# Shaping a minibinder against a DUF222 protein

Let's begin with the surface our binder covers, a mostly helical patch on a DUF222 domain-containing protein from Propionibacteriales. It offers leucines, tyrosines and glycines, with acidic side chains scattered among them.

Here is the target: MLGRVEFTEAELTIALTAAGKATLAAQSREIRKGRVDVEDSWRALGGYGRYQLLHRLGDQLLPVLASLPDVDRVHGERPSYSAAQVRAAVAEHAEDAGGRLRRQALVLARTALVQTALSALPPWHDPAQQAPGQEPGDDIPDPR

And here is our starting minibinder, 64 residues long: MITREEILEEFEEREERLDRKRAREARWKFRQFEEFVREDGYDPDDPEIIEMFARLIEEIERRR

Co-folded model of the target and the binder:
Amino acid sequence: MLGRVEFTEAELTIALTAAGKATLAAQSREIRKGRVDVEDSWRALGGYGRYQLLHRLGDQLLPVLASLPDVDRVHGERPSYSAAQVRAAVAEHAEDAGGRLRRQALVLARTALVQTALSALPPWHDPAQQAPGQEPGDDIPDPR
Amino acid sequence: MITREEILEEFEEREERLDRKRAREARWKFRQFEEFVREDGYDPDDPEIIEMFARLIEEIERRR
Repeated sequence: MLGRVEFTEAELTIALTAAGKATLAAQSREIRKGRVDVEDSWRALGGYGRYQLLHRLGDQLLPVLASLPDVDRVHGERPSYSAAQVRAAVAEHAEDAGGRLRRQALVLARTALVQTALSALPPWHDPAQQAPGQEPGDDIPDPR
Repeated sequence: MITREEILEEFEEREERLDRKRAREARWKFRQFEEFVREDGYDPDDPEIIEMFARLIEEIERRR
């Protein structure tokens, strides 16, 4: 009951959706310039397109997230990790990119994606302090 | 202060925690697949959908 809490499936969906939208923005100057709304691009992918992107990001980022230290959850707070913790976890799981410079670039980019994913997580709500009948994670609507 | 049995207990607890994280990752991937099937209006019993799901399971079982 009290103690360390792992990320829920709903939290992983929120986090990786944010990373997916960041990936779309990184691939499109028009999104970065504000000419195209990233939400419209996300919707335009369709169900299969969003699935494909989320699956690829899951392969890349879920092992990193799982290797981060479990944190004690505090009501009203987001989980927090230092930049060094995130970079170390990313580097531990980075594939060989064909050279030191390419690996360093991969680690930098993936670190930024993980940081974006973690920043998207909502503050945790202790079930004991929530209205009866609500449960964390399973009751949060999927923003997809 | 730490004994051999305490070291083994910590190892077993760590392995159980890793198993839980891997299971959650797999369930998360299944949920994303199911959401795609629902969002795009496919019949979950469509032979093509079943084949895609089987390939997803195989991929998850092969990962390390």

Every structure here is computed, and every binding outcome is inferred from those models, with nothing measured.

The binder lays its second helix along the patch, from the target's E6 and A66, past L12, L54 and L62, to G47, Y48 and Y51. Its third helix reaches the target's Y48 and H55. We compare each design with the best so far, which we call the reference.

## 1. R27H

We check R27H in silico, and it looks like a wash. Arginine at this spot on the second helix only grazes the target's E9, and histidine does likewise. The binder's R31 stops resting against E9, at no apparent cost. We keep the starting sequence.

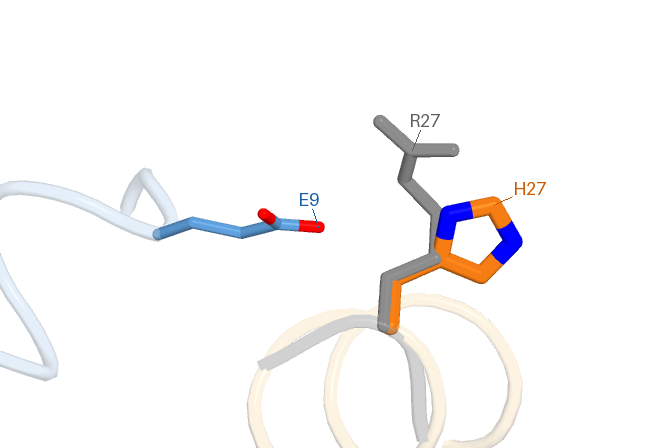
R27H beside the target's E9, with the old side chain in gray, the new one in orange and the target in blue. Dashes in these pictures mark polar contacts in a single prediction; a bond that most other predictions lack is treated as absent in the text.

## 2. F36M

Here we examine F36M, and predicted binding is essentially unaffected. Late in the second helix, phenylalanine lies against the target's G47, Y48 and Y51. Methionine covers the same residues, suggesting that a flexible hydrophobic chain can stand in for the ring. The reference stays.

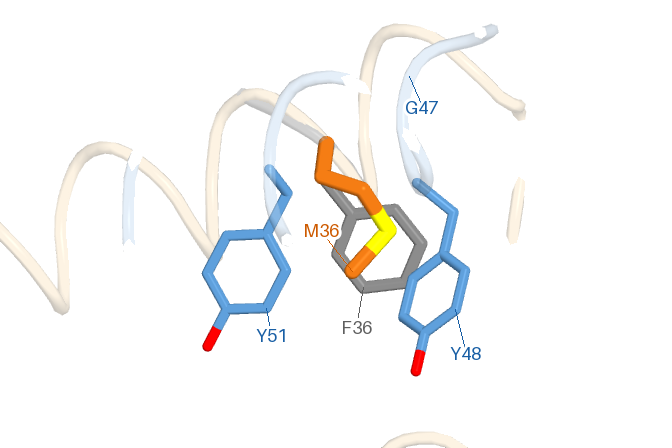
F36M with the target's G47, Y48 and Y51.

## 3. R20N, E25G and F36M

Modelled binding after R20N, E25G and F36M is about the same. N20 gives up a salt bridge to the target's E6, G25 hardly reaches its L62, and M36 again covers the phenylalanine's patch. The binder's K29 now leans on L62, which may compensate. We carry none of these forward.

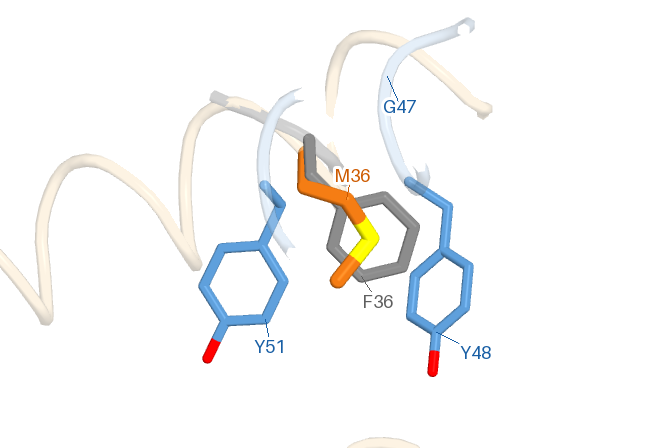
The F36M swap beside target residues G47, Y48 and Y51.

## 4. R27N

Checked in silico, R27N looks like a major downgrade, with no reliable placement of the binder. The arginine only brushes the target's E9, and histidine is tolerated here, so the contacts don't explain this result. R27 stays.

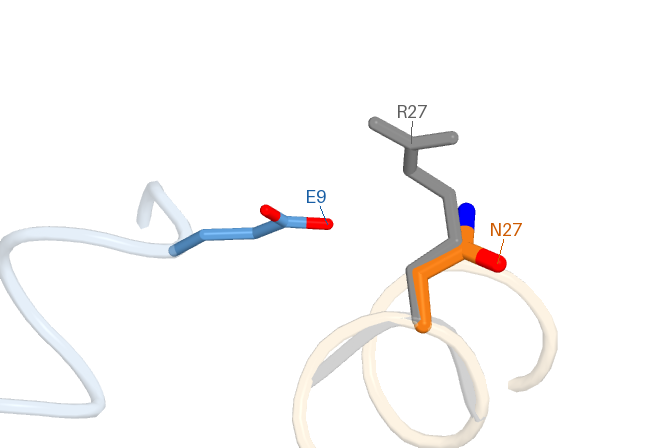
R27N near the target's E9.

## 5. K21I, F33Y and F36Y

Now we examine K21I, F33Y and F36Y. Predicted binding is greatly diminished, and the complex is too uncertain to read. In the reference, K21 hydrogen-bonds to the backbone of the target's A66, and both phenylalanines touch its Y51. Isoleucine cannot make that bond, and the added hydroxyls may fit poorly, but we can't separate these effects. The reference stands.

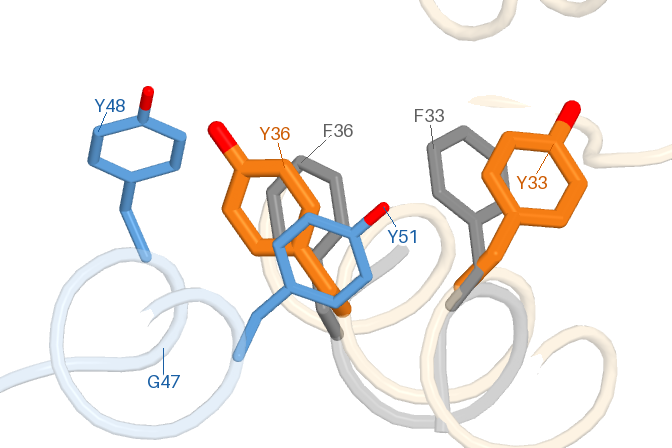
F36Y and F33Y with the target's G47, Y48 and Y51.

## 6. R24L, Q32R and E39D

Binding after R24L, Q32R and E39D is predicted to be stronger. Position 24 trades a salt bridge to the target's E6 and a hydrogen bond to its F7 backbone for packing against E9 and L12. Position 32 keeps its hydrogen bond to the target's T13, lets go of R144, and rests on L54 in place of Y51. The shorter D39 loses a salt bridge to the target's R50, and the binder's R31 slips off E9.

Covering the target's leucines may be worth more than those salt bridges, though no swap is isolated. All three enter the new reference.

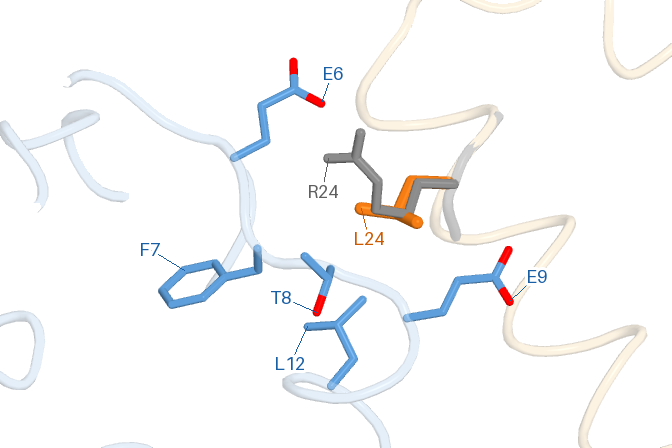
R24L among the target's E6, F7, T8, E9 and L12.

## 7. L24I, F36V and D40N

In silico, L24I with F36V and D40N looks like a steep downgrade, yielding no dependable complex. Isoleucine and valine branch near the backbone, which suits a helix less well, and valine may fall short of the target's Y48 and Y51. N40 removes the charge from a side chain that hydrogen-bonds to the target's G47 and Y48 backbone. Any of these could matter, and we keep none.

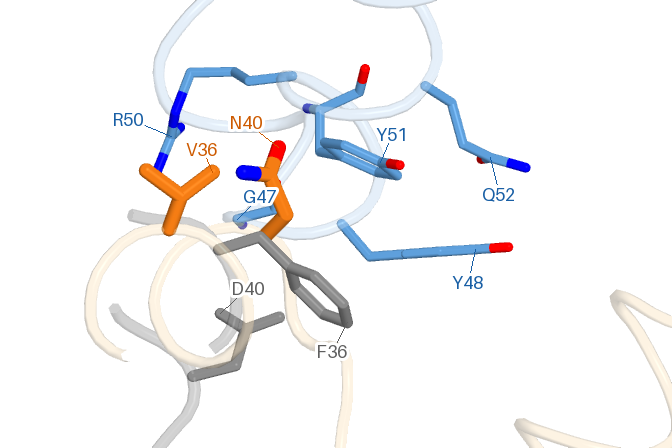
F36V and D40N laid onto the earlier design's pose, with the target's G47, Y48, R50, Y51 and Q52.

## 8. E16R, K29Y and R38E

Here we examine E16R, K29Y and R38E, and computed binding is enhanced. Position 16, on the first helix, and position 38 make no lasting target contact before or after. Position 29 exchanges a salt bridge with the target's D59 for a ring lying on H55, G58 and L62, with hydrogen bonds to D59 and the backbone of G58 and D59.

Glycine leaves room for a ring to approach the backbone, so tyrosine is a plausible contributor, although it isn't tested alone. The binder's W28 also gains the target's G58, while R31 touches E9 and R32 forms a salt bridge with it. The binder's K21 loses its packing on A66. This becomes the reference.

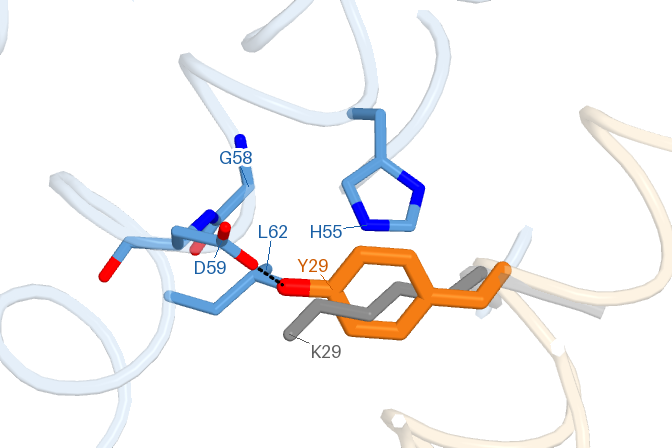
K29Y with the target's H55, G58, D59 and L62.

## 9. Y29W, R32S and F33D

Predicted binding after Y29W, R32S and F33D is far weaker. The binder sits differently, and none of the new residues holds on to the target. We lose the tyrosine's hydrogen bonds, the arginine's links to the target's E9 and T13, and the phenylalanine's contact with its Y51. That is probably too much to give up together, and we keep the reference.

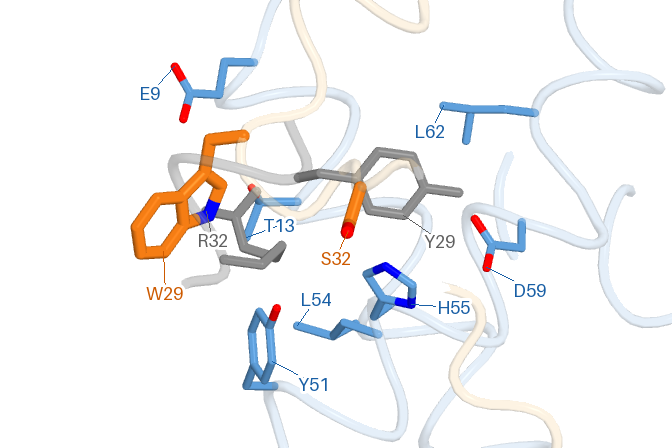
Y29W and R32S with the target's E9, T13, Y51, L54, H55, D59 and L62.

## 10. R20K, R31K and D40E

We model R20K, R31K and D40E, and they look like a downgrade. Every charge is conserved, and so are the main contacts: K20 pairs with the target's E6, K31 touches its E9, and E40 bonds to its G47 and Y48 backbone. Small packing shifts elsewhere offer no clear explanation. We leave these swaps behind.

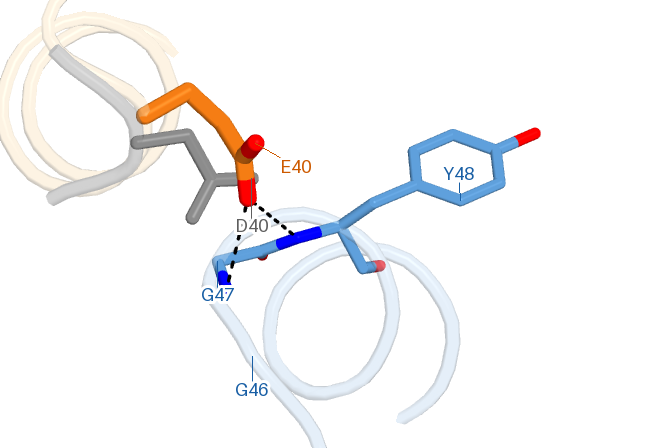
D40E beside the target's G46, G47 and Y48.

## 11. Y29L

Next we examine Y29L, and expected binding is diminished. Leucine rests on the target's Y51 and H55, but leaves G58 and L62 and has no hydroxyl to bond with G58 or D59. This single swap suggests that hydrophobicity alone is not enough here. Y29 stays.

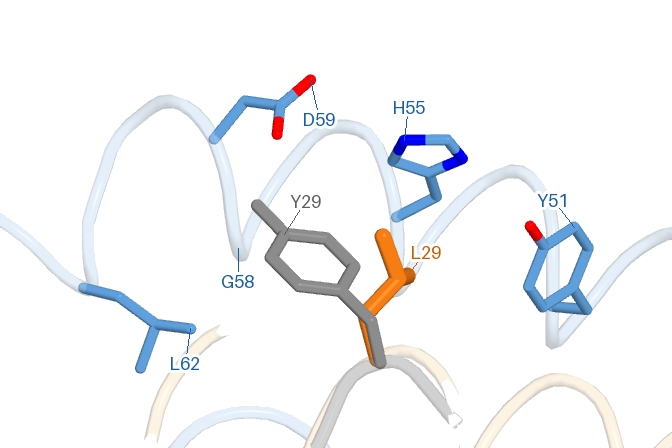
Y29L with the target's Y51, H55, G58, D59 and L62.

## 12. K21S, F36E and L56P

Computed binding after K21S, F36E and L56P is much weaker, with no trustworthy docking. Serine is probably too short for the lysine's contacts with the target's E6 and A66. Glutamate brings charge where a ring lay against the target's tyrosines. The binder's L56 only skims the target, but proline could disrupt the third helix. We can't apportion the loss, and the reference holds.

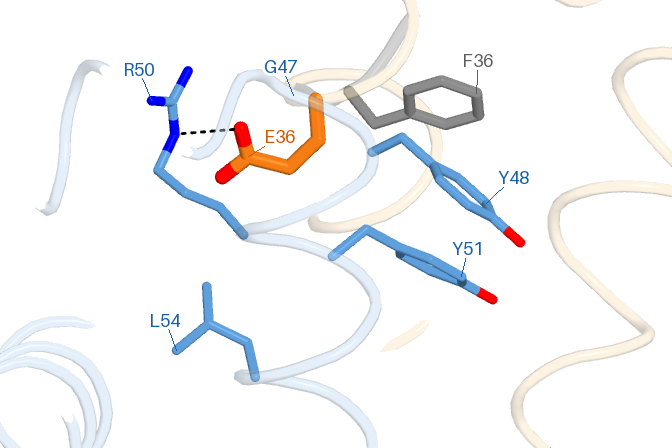
F36E with the target's G47, Y48, R50, Y51 and L54.

## 13. R20K, L24Y and F36V

Checked computationally, R20K, L24Y and F36V look like a large downgrade, and the binder's position is unresolved. Tyrosine may crowd the spot where leucine meets the target's E9 and L12. Both designs containing F36V fare badly, which casts suspicion on valine without isolating it. Nothing carries forward.

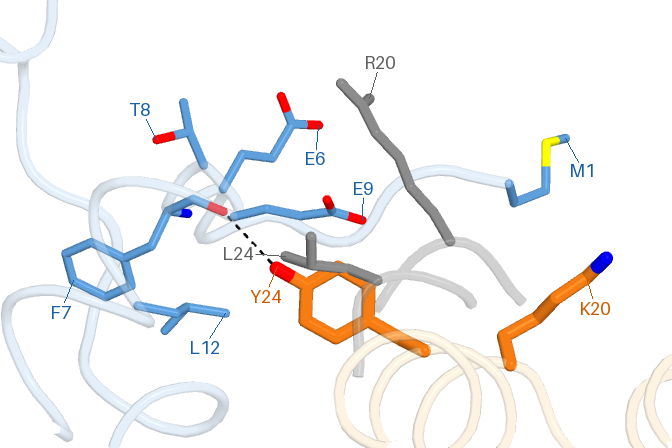
L24Y and R20K with the target's M1, E6, F7, T8, E9 and L12.

## 14. F33V

Here we examine F33V, and it diminishes predicted binding. Valine still touches the target's Y51, and the binder's M52 now joins it there. The partner is unchanged, so the likely difference is that a small branched group covers a tyrosine less well than a broad ring does. We keep F33.

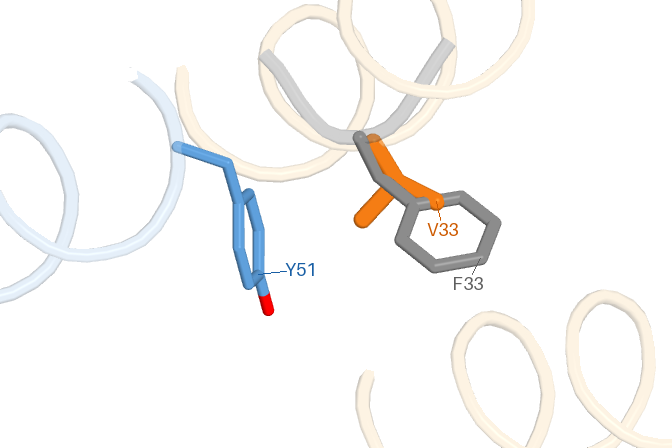
F33V beside the target's Y51.

## 15. R32I

Modelled binding after R32I is weaker. Isoleucine keeps contact with the target's Y51 and L54 and adds H55, but forfeits the salt bridge to E9 and the hydrogen bond to T13. The binder's W28 also loses touch with E9. Arginine seems to suit this mixed site by offering both a greasy stem and a charged tip, and it stays.

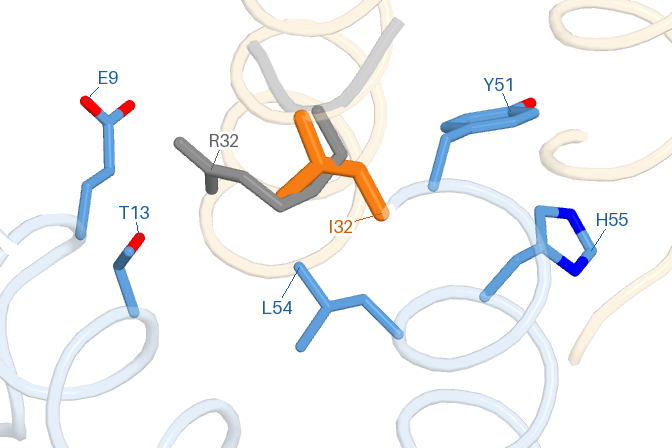
R32I with the target's E9, T13, Y51, L54 and H55.

## 16. I7G, E35D and R63K

We check I7G, E35D and R63K in silico, and they look like a wash. Positions 7 and 35 have no persistent target contact either way. On the third helix, K63 keeps the arginine's salt bridge to the target's D59 but lacks its hydrogen bond to H55. The reference is unchanged.

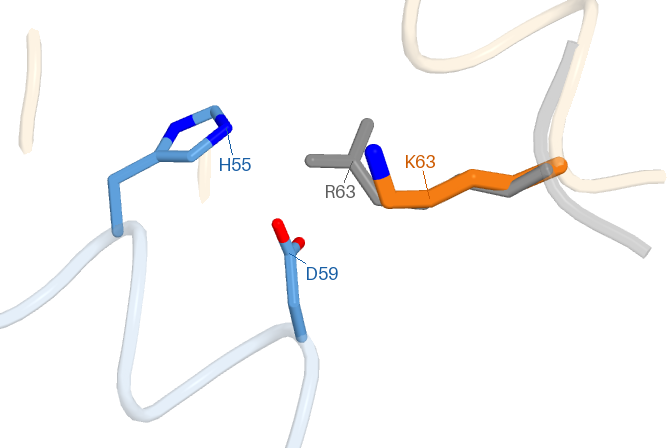
R63K with the target's H55 and D59.

## 17. R63K

Now we examine R63K alone, and predicted binding is enhanced. This time lysine makes both the hydrogen bond to the target's H55 and the salt bridge to D59, just as arginine does, so the contacts don't account for the gain. I7G or E35D may have masked it in the previous design. K63 joins the reference.

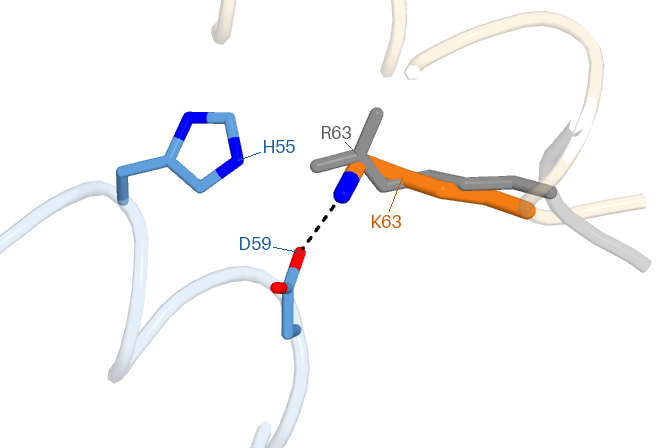
The R63K swap beside target residues H55 and D59.

## 18. W28L

Binding after W28L is predicted to be far weaker. Tryptophan, in the middle of the second helix, spans the target's E9, L12, T13, L16, L54, G58 and L62, and hydrogen-bonds to T13. Leucine reaches only E9, L12 and L16. The binder's R32 and F36 also come away from the target's Y51, suggesting that the large ring helps seat its neighbours. We keep W28.

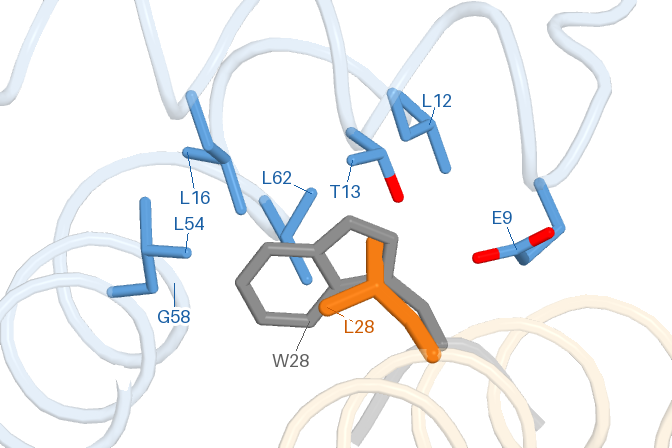
W28L among the target's E9, L12, T13, L16, L54, G58 and L62.

## What this target wants

The best overall is design 17, predicted to bind far better than the start. It carries E16R, R24L, K29Y, Q32R, R38E, E39D and R63K.

Here is its sequence: MITREEILEEFEERERRLDRKRALEARWYFRRFEEFVEDDGYDPDDPEIIEMFARLIEEIERKR

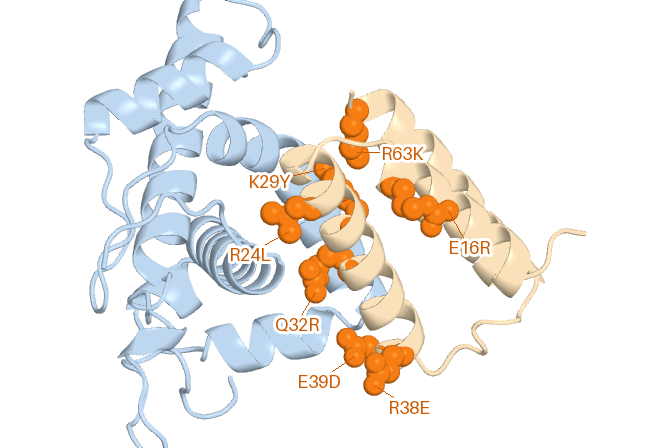
The final complex, with the target in pale blue, the binder in pale orange and side chains that differ from the start as orange spheres.

The predictions favor a binder helix with large side chains at its centre. Tryptophan at 28 spans the target's leucines, tyrosine at 29 both packs and hydrogen-bonds around its G58 and D59, and arginine at 32 reaches its E9 and T13. The target's tyrosines are best served by phenylalanine at 33 and a sizeable hydrophobic residue at 36, either phenylalanine or methionine.

Around that centre, the favored design puts leucine at 24 against the target's L12, and aspartate at 40 against its G47 and Y48 backbone, though neither is tested alone. Complementary charges line the edges: in the final model, the binder's R20, K21, D39 and K63 pair with the target's E6, D70, R50 and D59, respectively.

The predictions discourage smaller aliphatic replacements at binder positions 28, 29, 32 and 33 and, for unclear reasons, asparagine at 27. More tentatively, since these come only in combinations, they argue against valine or glutamate at 36 and proline in the third helix.